# Designing a nanobody against ribosomal protein bS6

The target is small ribosomal subunit protein bS6 from Candidatus Roizmanbacteria.

Target sequence: MTQTNLDAYEIVFITKDKDSKALETMTDLISEFGGKIEKKDSWGVKKFYFPIKKEIQGAYFNCFFSLQKSNLKALTKKLDYSENLLRFLLLKVNK

Starting nanobody, numbered sequentially along the chain: QVQLQESGGGLVQAGGSLRLSCTASGRTFSNIDMGWFRQAPGKEREFVATVDPNGKYTDYADSVKGRFTISRDNAKNTVYLQMNSLKPEDTAVYYCAAFNLLYPSLDSNLMYWGQGTQVTVSS

This is the structural model for those sequences.
Amino acid sequence: MTQTNLDAYEIVFITKDKDSKALETMTDLISEFGGKIEKKDSWGVKKFYFPIKKEIQGAYFNCFFSLQKSNLKALTKKLDYSENLLRFLLLKVNK
Amino acid sequence: QVQLQESGGGLVQAGGSLRLSCTASGRTFSNIDMGWFRQAPGKEREFVATVDPNGKYTDYADSVKGRFTISRDNAKNTVYLQMNSLKPEDTAVYYCAAFNLLYPSLDSNLMYWGQGTQVTVSS
Repeated sequence: MTQTNLDAYEIVFITKDKDSKALETMTDLISEFGGKIEKKDSWGVKKFYFPIKKEIQGAYFNCFFSLQKSNLKALTKKLDYSENLLRFLLLKVNK
Repeated sequence: QVQLQESGGGLVQAGGSLRLSCTASGRTFSNIDMGWFRQAPGKEREFVATVDPNGKYTDYADSVKGRFTISRDNAKNTVYLQMNSLKPEDTAVYYCAAFNLLYPSLDSNLMYWGQGTQVTVSS
């Protein structure tokens, strides 16, 4: 059964490279807001072209999920308060 | 690929202001971090400021914090650097840069540079 109110999203995010639970923490958070994980990947640690929050490298992750549009703002607010999250980009996936 | 064109450089007295612009053209401007670097005579190119694709995250070199502000207008494919309270040590060629910070697995050559614009701050 497919819920018609769910939109598809992608998040790419970068954490401090010593956070061994970063992907699990993100998928748990998405699920907390009613999201369903479709795909998740770790892209490994990459060096930056410039320091981000004094870090010279970070761990990269990618996650595709579905979520009710009404919950997106709350999820985004929670991500803004994450201490170990250096960067994220949240994109709506068409179709 | 991305092509970058800087403008807005020039000669200004210490304490003055300049606004640099960089217009990007190419296949995609979205999902690309943009930034400014500078190179003074006899020195290595150094980081100045960066802004993420959505304009949400900015970062600055310590030497320019509080004086410089980076912003972007995705509708115009343009990134800006507002430079206030300029000092003679800000004298450099300023380069606009585009790089794919968030999708490094897609292209191993992810950094593009403009040709640079000269900023000269007289004492």

All structures and binding effects here are computational predictions, not laboratory measurements.

## 1. D59K

The binder's D59, in CDR2, only grazes the target's P51, I52 and K53. D59K is expected to lower affinity, so the starting design remains the baseline.

The variant has no reliable modelled placement on the target. A plausible cause is charge reversal, which puts a lysine near the target's positive K53.

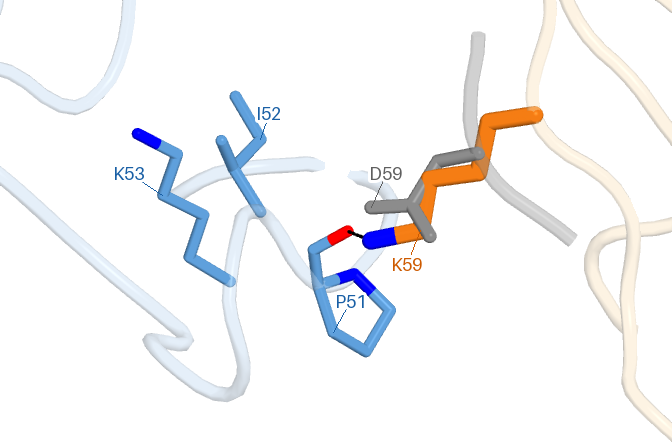
D59K beside target P51, I52 and K53, with the old side chain gray, the new one orange and target residues blue. Dashes in these pictures mark polar contacts in a single prediction; a bond that most other predictions lack is treated as absent in the text.

## 2. L101R

In the binder's CDR3, L101 rests against target I14 and I52, and its backbone hydrogen-bonds to target Y60. Variant L101R behaves as a compromised binder in the prediction and is dropped.

Again no dependable complex emerges. Arginine probably suits this spot poorly because it brings a charge in among hydrophobic side chains.

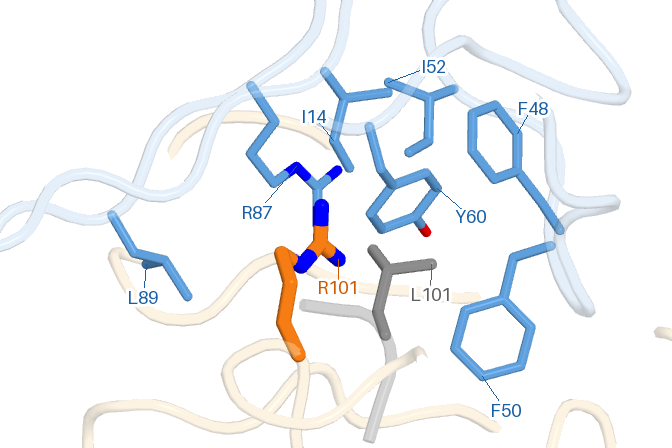
L101R with target I14, I52, Y60 and neighbouring residues.

## 3. L102F

The binder's L102 lies on V12, I14 and L89, hydrophobic residues on the target's strands. With L102F, the prediction is a far better binder, and it becomes the baseline.

F102 keeps those partners and also reaches target R87 and F88. The larger, flat ring likely covers this patch more completely than leucine does.

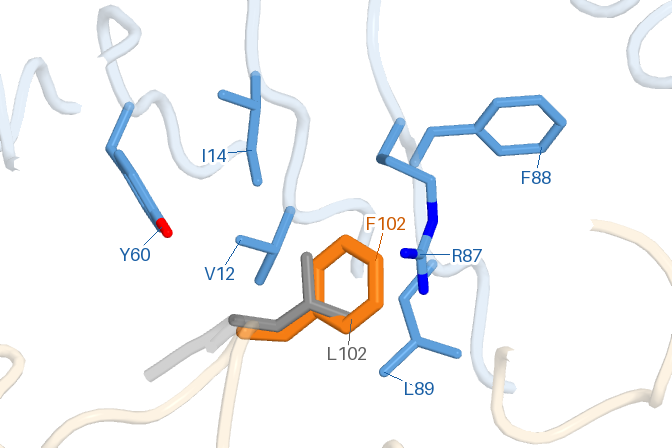
L102F with target V12, I14, R87, F88 and L89.

## 4. Y57N + L106P + M111V

The binder's Y57 leans on target R87 and its M111 on target Y49, while L106 has no lasting contact. Y57N + L106P + M111V is expected to lower affinity, and the baseline stands.

N57 only skims target K53 and R87, V111 still meets Y49, and P106 stays clear. Target R87 gains the binder's D52 as a neighbour but loses its L101. Looser contact around R87 may be the cost, though the substitutions cannot be judged separately.

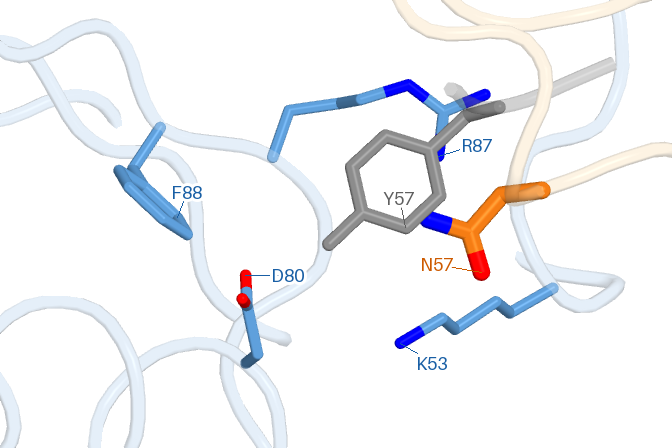
Y57N with target K53, D80, R87 and F88.

## 5. K56R + F99Y + L106P

The binder's K56 forms a salt bridge with target D80, its F99 sits against target Y49 and F50, and its L106 is away from the target. Variant K56R + F99Y + L106P is modelled as an improved binder, and all three substitutions join the baseline.

R56 keeps the salt bridge and adds contact with target T76, on the same helix. Y99 keeps its aromatic partners, and P106 still makes no steady contact. The binder's F37 now meets target F50, and its P53 meets target L89. This broader footprint may explain the gain, but no single substitution can claim it.

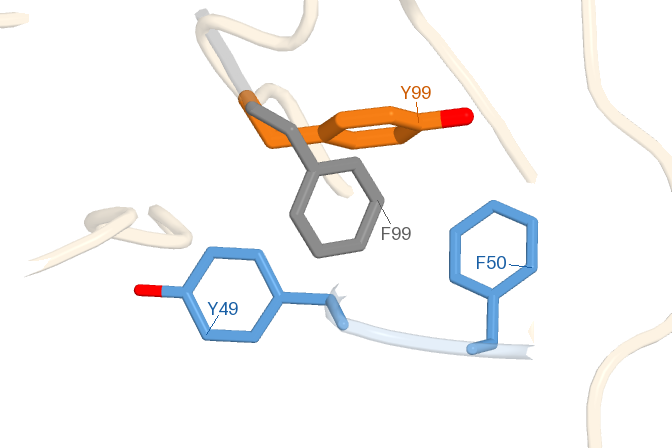
F99Y with target Y49 and F50.

## 6. Y57V

The binder's Y57 lies against target R87. For Y57V, the computed result is a worse binder, so the baseline keeps tyrosine.

Valine still touches R87, but the binder's R56 loses target T76 and its Y99 loses target Y49. The cost may therefore be indirect, arising from small shifts across the interface.

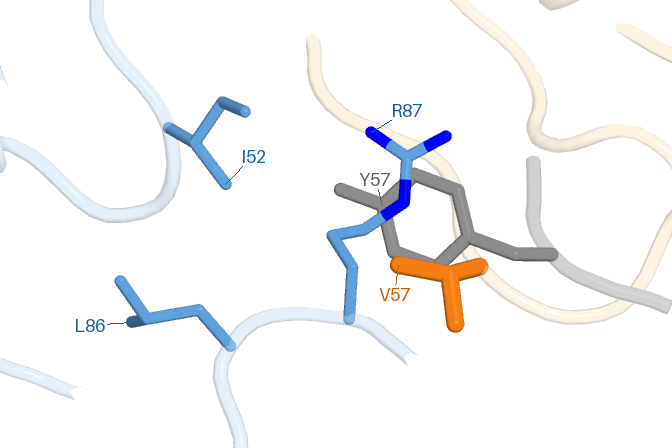
Y57V with target I52, L86 and R87.

## 7. D33A + N54K + F102I

The binder's D33, in CDR1, makes a salt bridge with target R87. Its N54 brushes target L89 and L90, and its F102 covers target V12, I14 and R87 through L89. D33A + N54K + F102I is expected to lower affinity sharply and is discarded.

No trustworthy binding position is found. Removing both the acid and the ring beside R87 is a likely cause, although the added lysine may contribute.

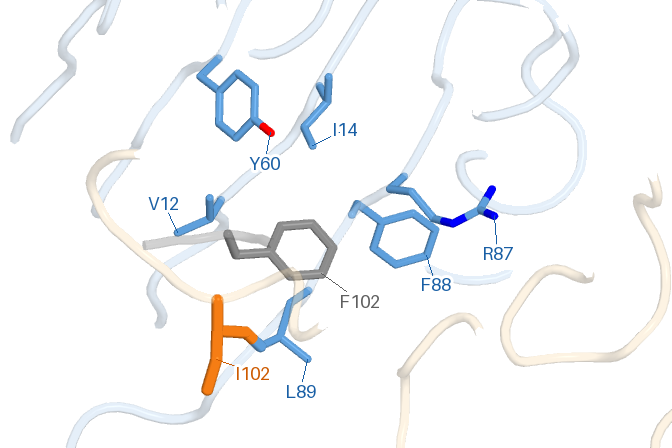
F102I with target V12, I14, R87, F88 and L89.

## 8. D33Y

This substitution changes only the binder's D33, the salt-bridge partner of target R87. Variant D33Y behaves as a badly compromised binder in the model, leaving the baseline unchanged.

Y33 hydrogen-bonds to R87 and touches target F50, while the binder's D59 picks up a salt bridge to R87. However, the binder's P53 loses target L89 and its R56 loses target T76. A bulky neutral ring seems a poor replacement for an acid here, even with another acid stepping in.

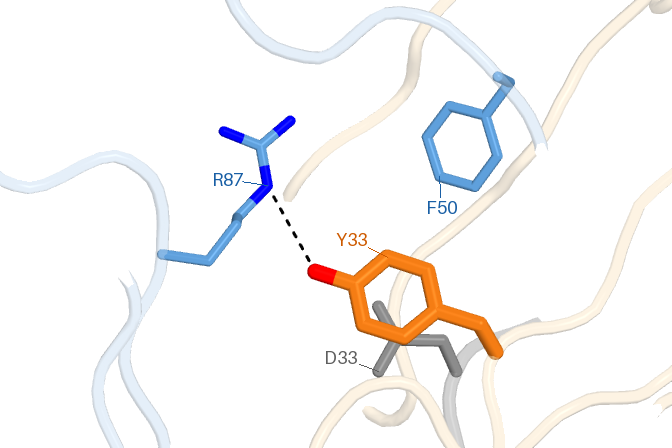
D33Y with target F50 and R87.

## 9. R56K + P104V + L110R

The binder's R56 engages target T76 and D80, its P104 nestles against target K46 and Y60, and its L110 has a backbone hydrogen bond with target Y49. R56K + P104V + L110R gives a far worse predicted binder and is not kept.

The nanobody shifts on the target. K56 has no stable contact, V104 hardly reaches K46 and Y60, and R110 lies against Y49. Among other losses, the binder's Y103 gives up its hydrogen bond to target E10. Losing proline's rigidity could unsettle CDR3, but that effect is not isolated.

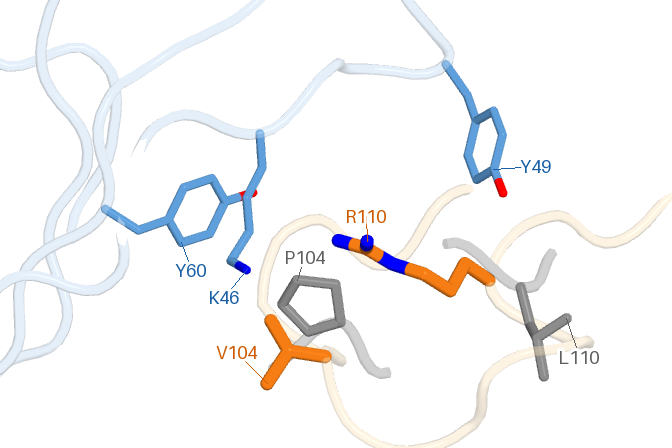
P104V + L110R with target K46, Y49 and Y60.

## 10. D33N + P53Y + L110W

In the binder, D33 pairs with target R87, P53 touches target L89, and L110 has its backbone hydrogen bond with target Y49. D33N + P53Y + L110W is expected to weaken binding greatly, so the baseline holds.

Y53 and W110 still touch L89 and Y49 respectively, but N33 has no consistent partner, and the binder's R56 loses target T76. Asparagine is about the size of aspartate, which hints that the missing charge matters, though the two bulky additions could share the blame.

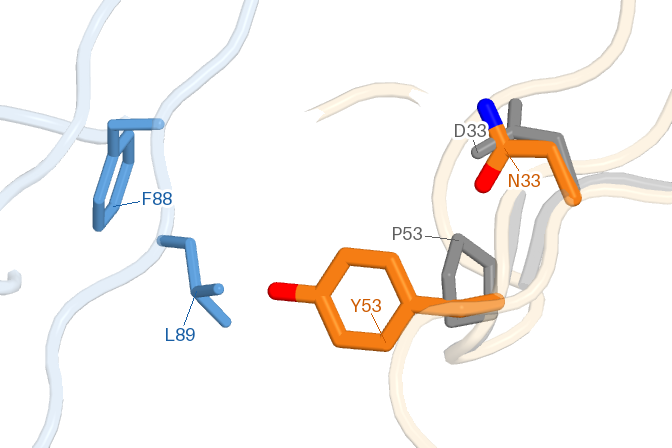
P53Y + D33N with target F88 and L89, the old binder laid onto the new pose.

## 11. N109L

The binder's N109 touches target Y49 and shares a backbone hydrogen bond with it. Variant N109L is predicted to bind about as well as the baseline, which stays as it is.

L109 keeps the hydrogen bond without the close packing, and the binder's R56 loses target T76. A bond made through the backbone probably depends little on the side chain.

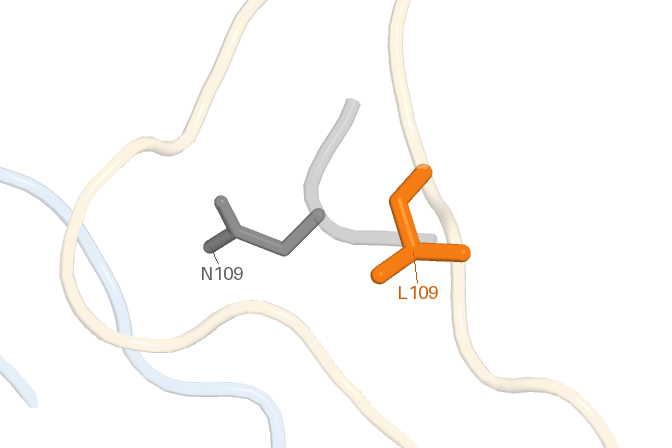
N109L, with the old binder laid onto the new pose and no target residue close enough to draw.

## 12. N31T + D33E + Y57S

The binder's N31 touches target L91, while its D33 forms a salt bridge with target R87 and its Y57 leans on that same arginine. For N31T + D33E + Y57S, the prediction is a better binder, and all three enter the baseline.

T31 reaches both L89 and L91. E33 keeps the salt bridge and also lies along R87, which S57 still touches. The binder's D59 now presses against target K53 and hydrogen-bonds to its backbone. Binder R56 trades target T76 for closer contact with D80, and binder L101 loses target I52.

The longer acid may fit R87 better, and serine may leave room for its neighbours. Since asparagine and valine at position 57 appeared in weaker predicted designs, smaller size alone is an unlikely explanation.

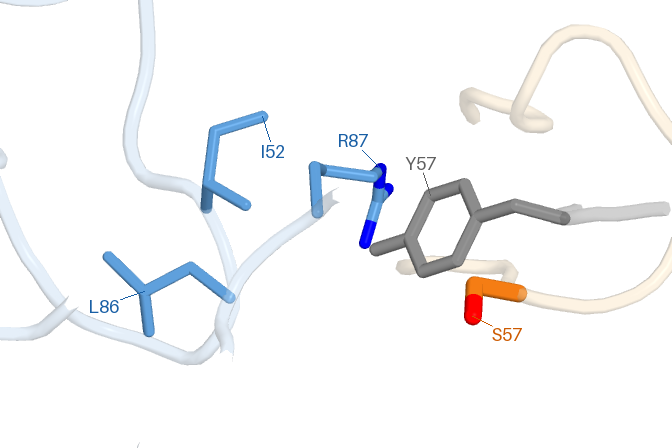
Y57S with target I52, L86 and R87.

## 13. R56Q + S57R + D59V

The binder's R56 pairs with target D80, and its S57 touches target R87. Its D59 now contacts target I52 and K53 and forms a salt bridge with R87. R56Q + S57R + D59V is expected to lower affinity and is set aside.

Q56 scarcely reaches D80, and V59 only grazes target P51 and R87. R57 touches R87 and hydrogen-bonds to the backbone of target L85, but brings its positive charge close to target K53. Lost salt bridges and added repulsion probably outweigh the new bond.

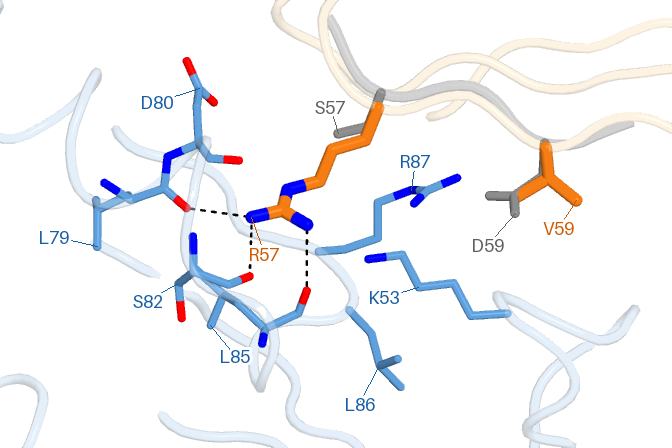
S57R + D59V with target K53, D80, L85, R87 and neighbouring residues.

## 14. Y99W

The binder's Y99 sits against target Y49 and F50 and, in this baseline, hydrogen-bonds to the Y49 backbone. Variant Y99W is modelled as a compromised binder, so tyrosine stays.

W99 retains contact with Y49 but loses F50 and the hydrogen bond, while the binder's L101 regains target I52. Tryptophan may be too bulky to settle against both target rings.

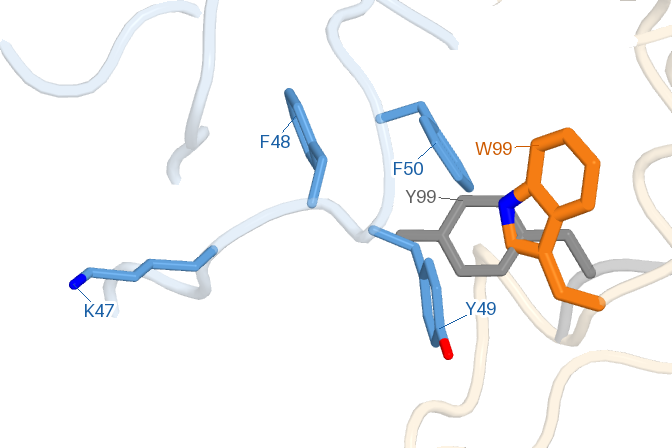
Y99W with target K47, F48, Y49 and F50.

## 15. D52R + L101F + Y103F

The binder's D52 adjoins target R87. Its L101 touches target I14, F48 and R87, with a backbone hydrogen bond to Y60. Its Y103 rests on target V12 and W43 and hydrogen-bonds to E10. D52R + L101F + Y103F yields a far worse predicted binder and is not adopted.

The nanobody moves. R52 puts a like charge beside R87, F101 shifts to target F48, F50 and I52 without the Y60 bond, and F103 has no stable contact. Repulsion, added bulk and the missing tyrosine hydroxyl could each contribute.

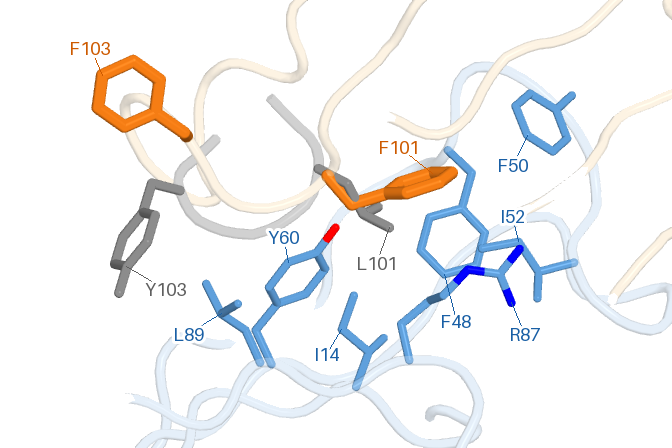
L101F + Y103F with target I14, F48, F50, I52, Y60 and neighbouring residues.

## 16. Y99V

The binder's Y99 contacts target Y49 and F50, with a hydrogen bond to the Y49 backbone. Y99V is expected to leave affinity roughly intact, and the baseline keeps tyrosine.

V99 lacks the hydrogen bond but touches both rings. The binder's F47 gains target P51, and its L101 regains target I52. Taken with Y99W, this suggests that fitting against both rings matters more than being aromatic or making that bond.

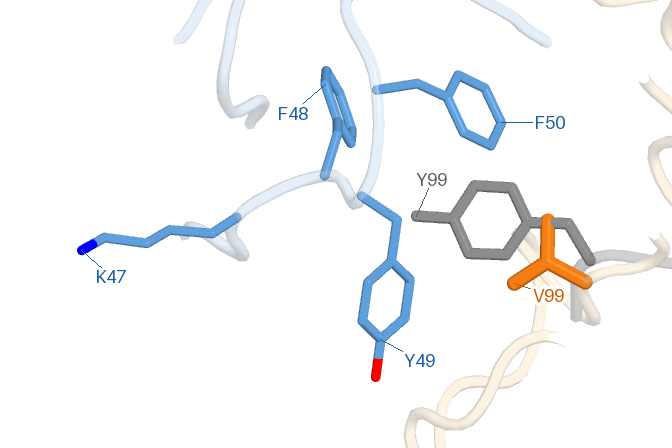
Y99V with target K47, F48, Y49 and F50.

## 17. T50A + D59T + F102A

The binder's T50 touches target F50, its D59 engages target I52, K53 and R87, and its F102 spans the patch around target V12, I14 and L89. Variant T50A + D59T + F102A behaves as a severely compromised binder in the prediction and is discarded.

The model finds no convincing complex. Given the predicted benefit of L102F, removing that ring is a strong suspect, but the design also gives up an acid beside R87 and trims position 50.

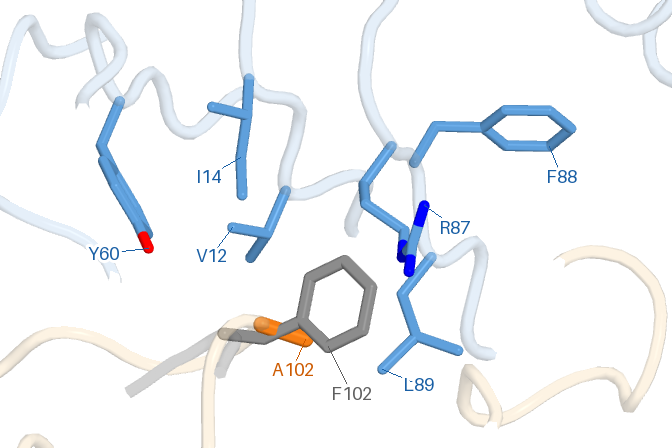
F102A with target V12, I14, R87, F88 and L89.

## 18. Y103M

The binder's Y103 lies against target V12 and W43 and hydrogen-bonds to target E10. With Y103M, the computed outcome is a far worse binder, and tyrosine stays.

M103 loses those partners and only brushes target L91, which the binder's T31 no longer touches. Phenylalanine also lost these contacts in design 15, albeit alongside other changes, so the site probably needs the hydroxyl as well as the ring.

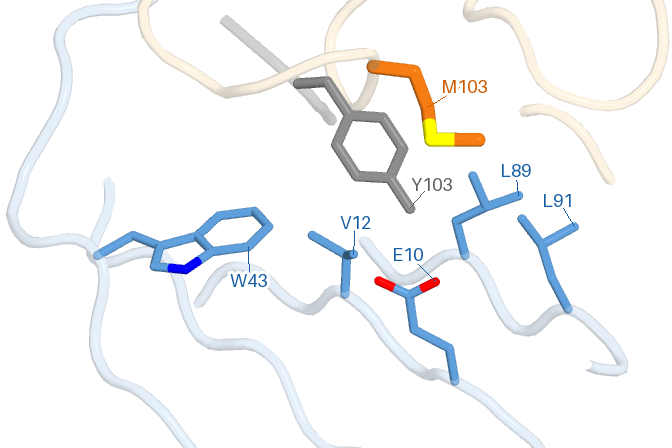
Y103M with target E10, V12, W43, L89 and L91.

## What this target wants from a binder

The best design overall is design 12, which carries N31T + D33E + K56R + Y57S + F99Y + L102F + L106P. It is predicted to bind far better than the starting nanobody, with a confidently modelled interface.

Final sequence: QVQLQESGGGLVQAGGSLRLSCTASGRTFSTIEMGWFRQAPGKEREFVATVDPNGRSTDYADSVKGRFTISRDNAKNTVYLQMNSLKPEDTAVYYCAAYNLFYPSPDSNLMYWGQGTQVTVSS

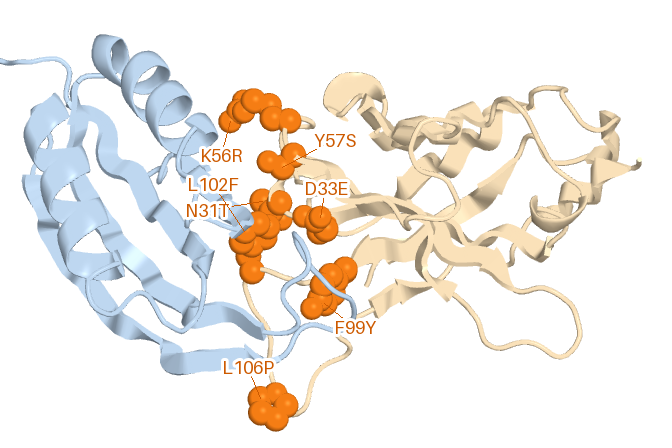
The final complex, with the target pale blue, the binder pale orange and side chains that differ from the start as orange spheres.

The predictions favor a CDR3 that covers the target's hydrophobic strand surface. Phenylalanine at binder position 102, over target V12, I14 and L89, is the only substitution shown to help on its own. Around it, they favor leucine at 101 and tyrosine at 103, which reaches target E10 and W43. Proline at 104 also appears worth keeping, though it was never changed alone.

Around target R87 and K53, the predictions favor acids at binder positions 33 and 59, while a positive side chain at 56 pairs with target D80. Target Y49 and F50 are met by binder F37, F47, T50, M111 and position 99, where tyrosine and valine fare about equally. Threonine at 31 and serine at 57 are supported only in combination with E33.

The predictions argue against removing the acid at binder position 33, adding positive charge near target R87 or K53, or putting arginine at binder position 101. They also disfavor tryptophan at 99, a smaller side chain at 102, and any tested replacement for the binder's Y103.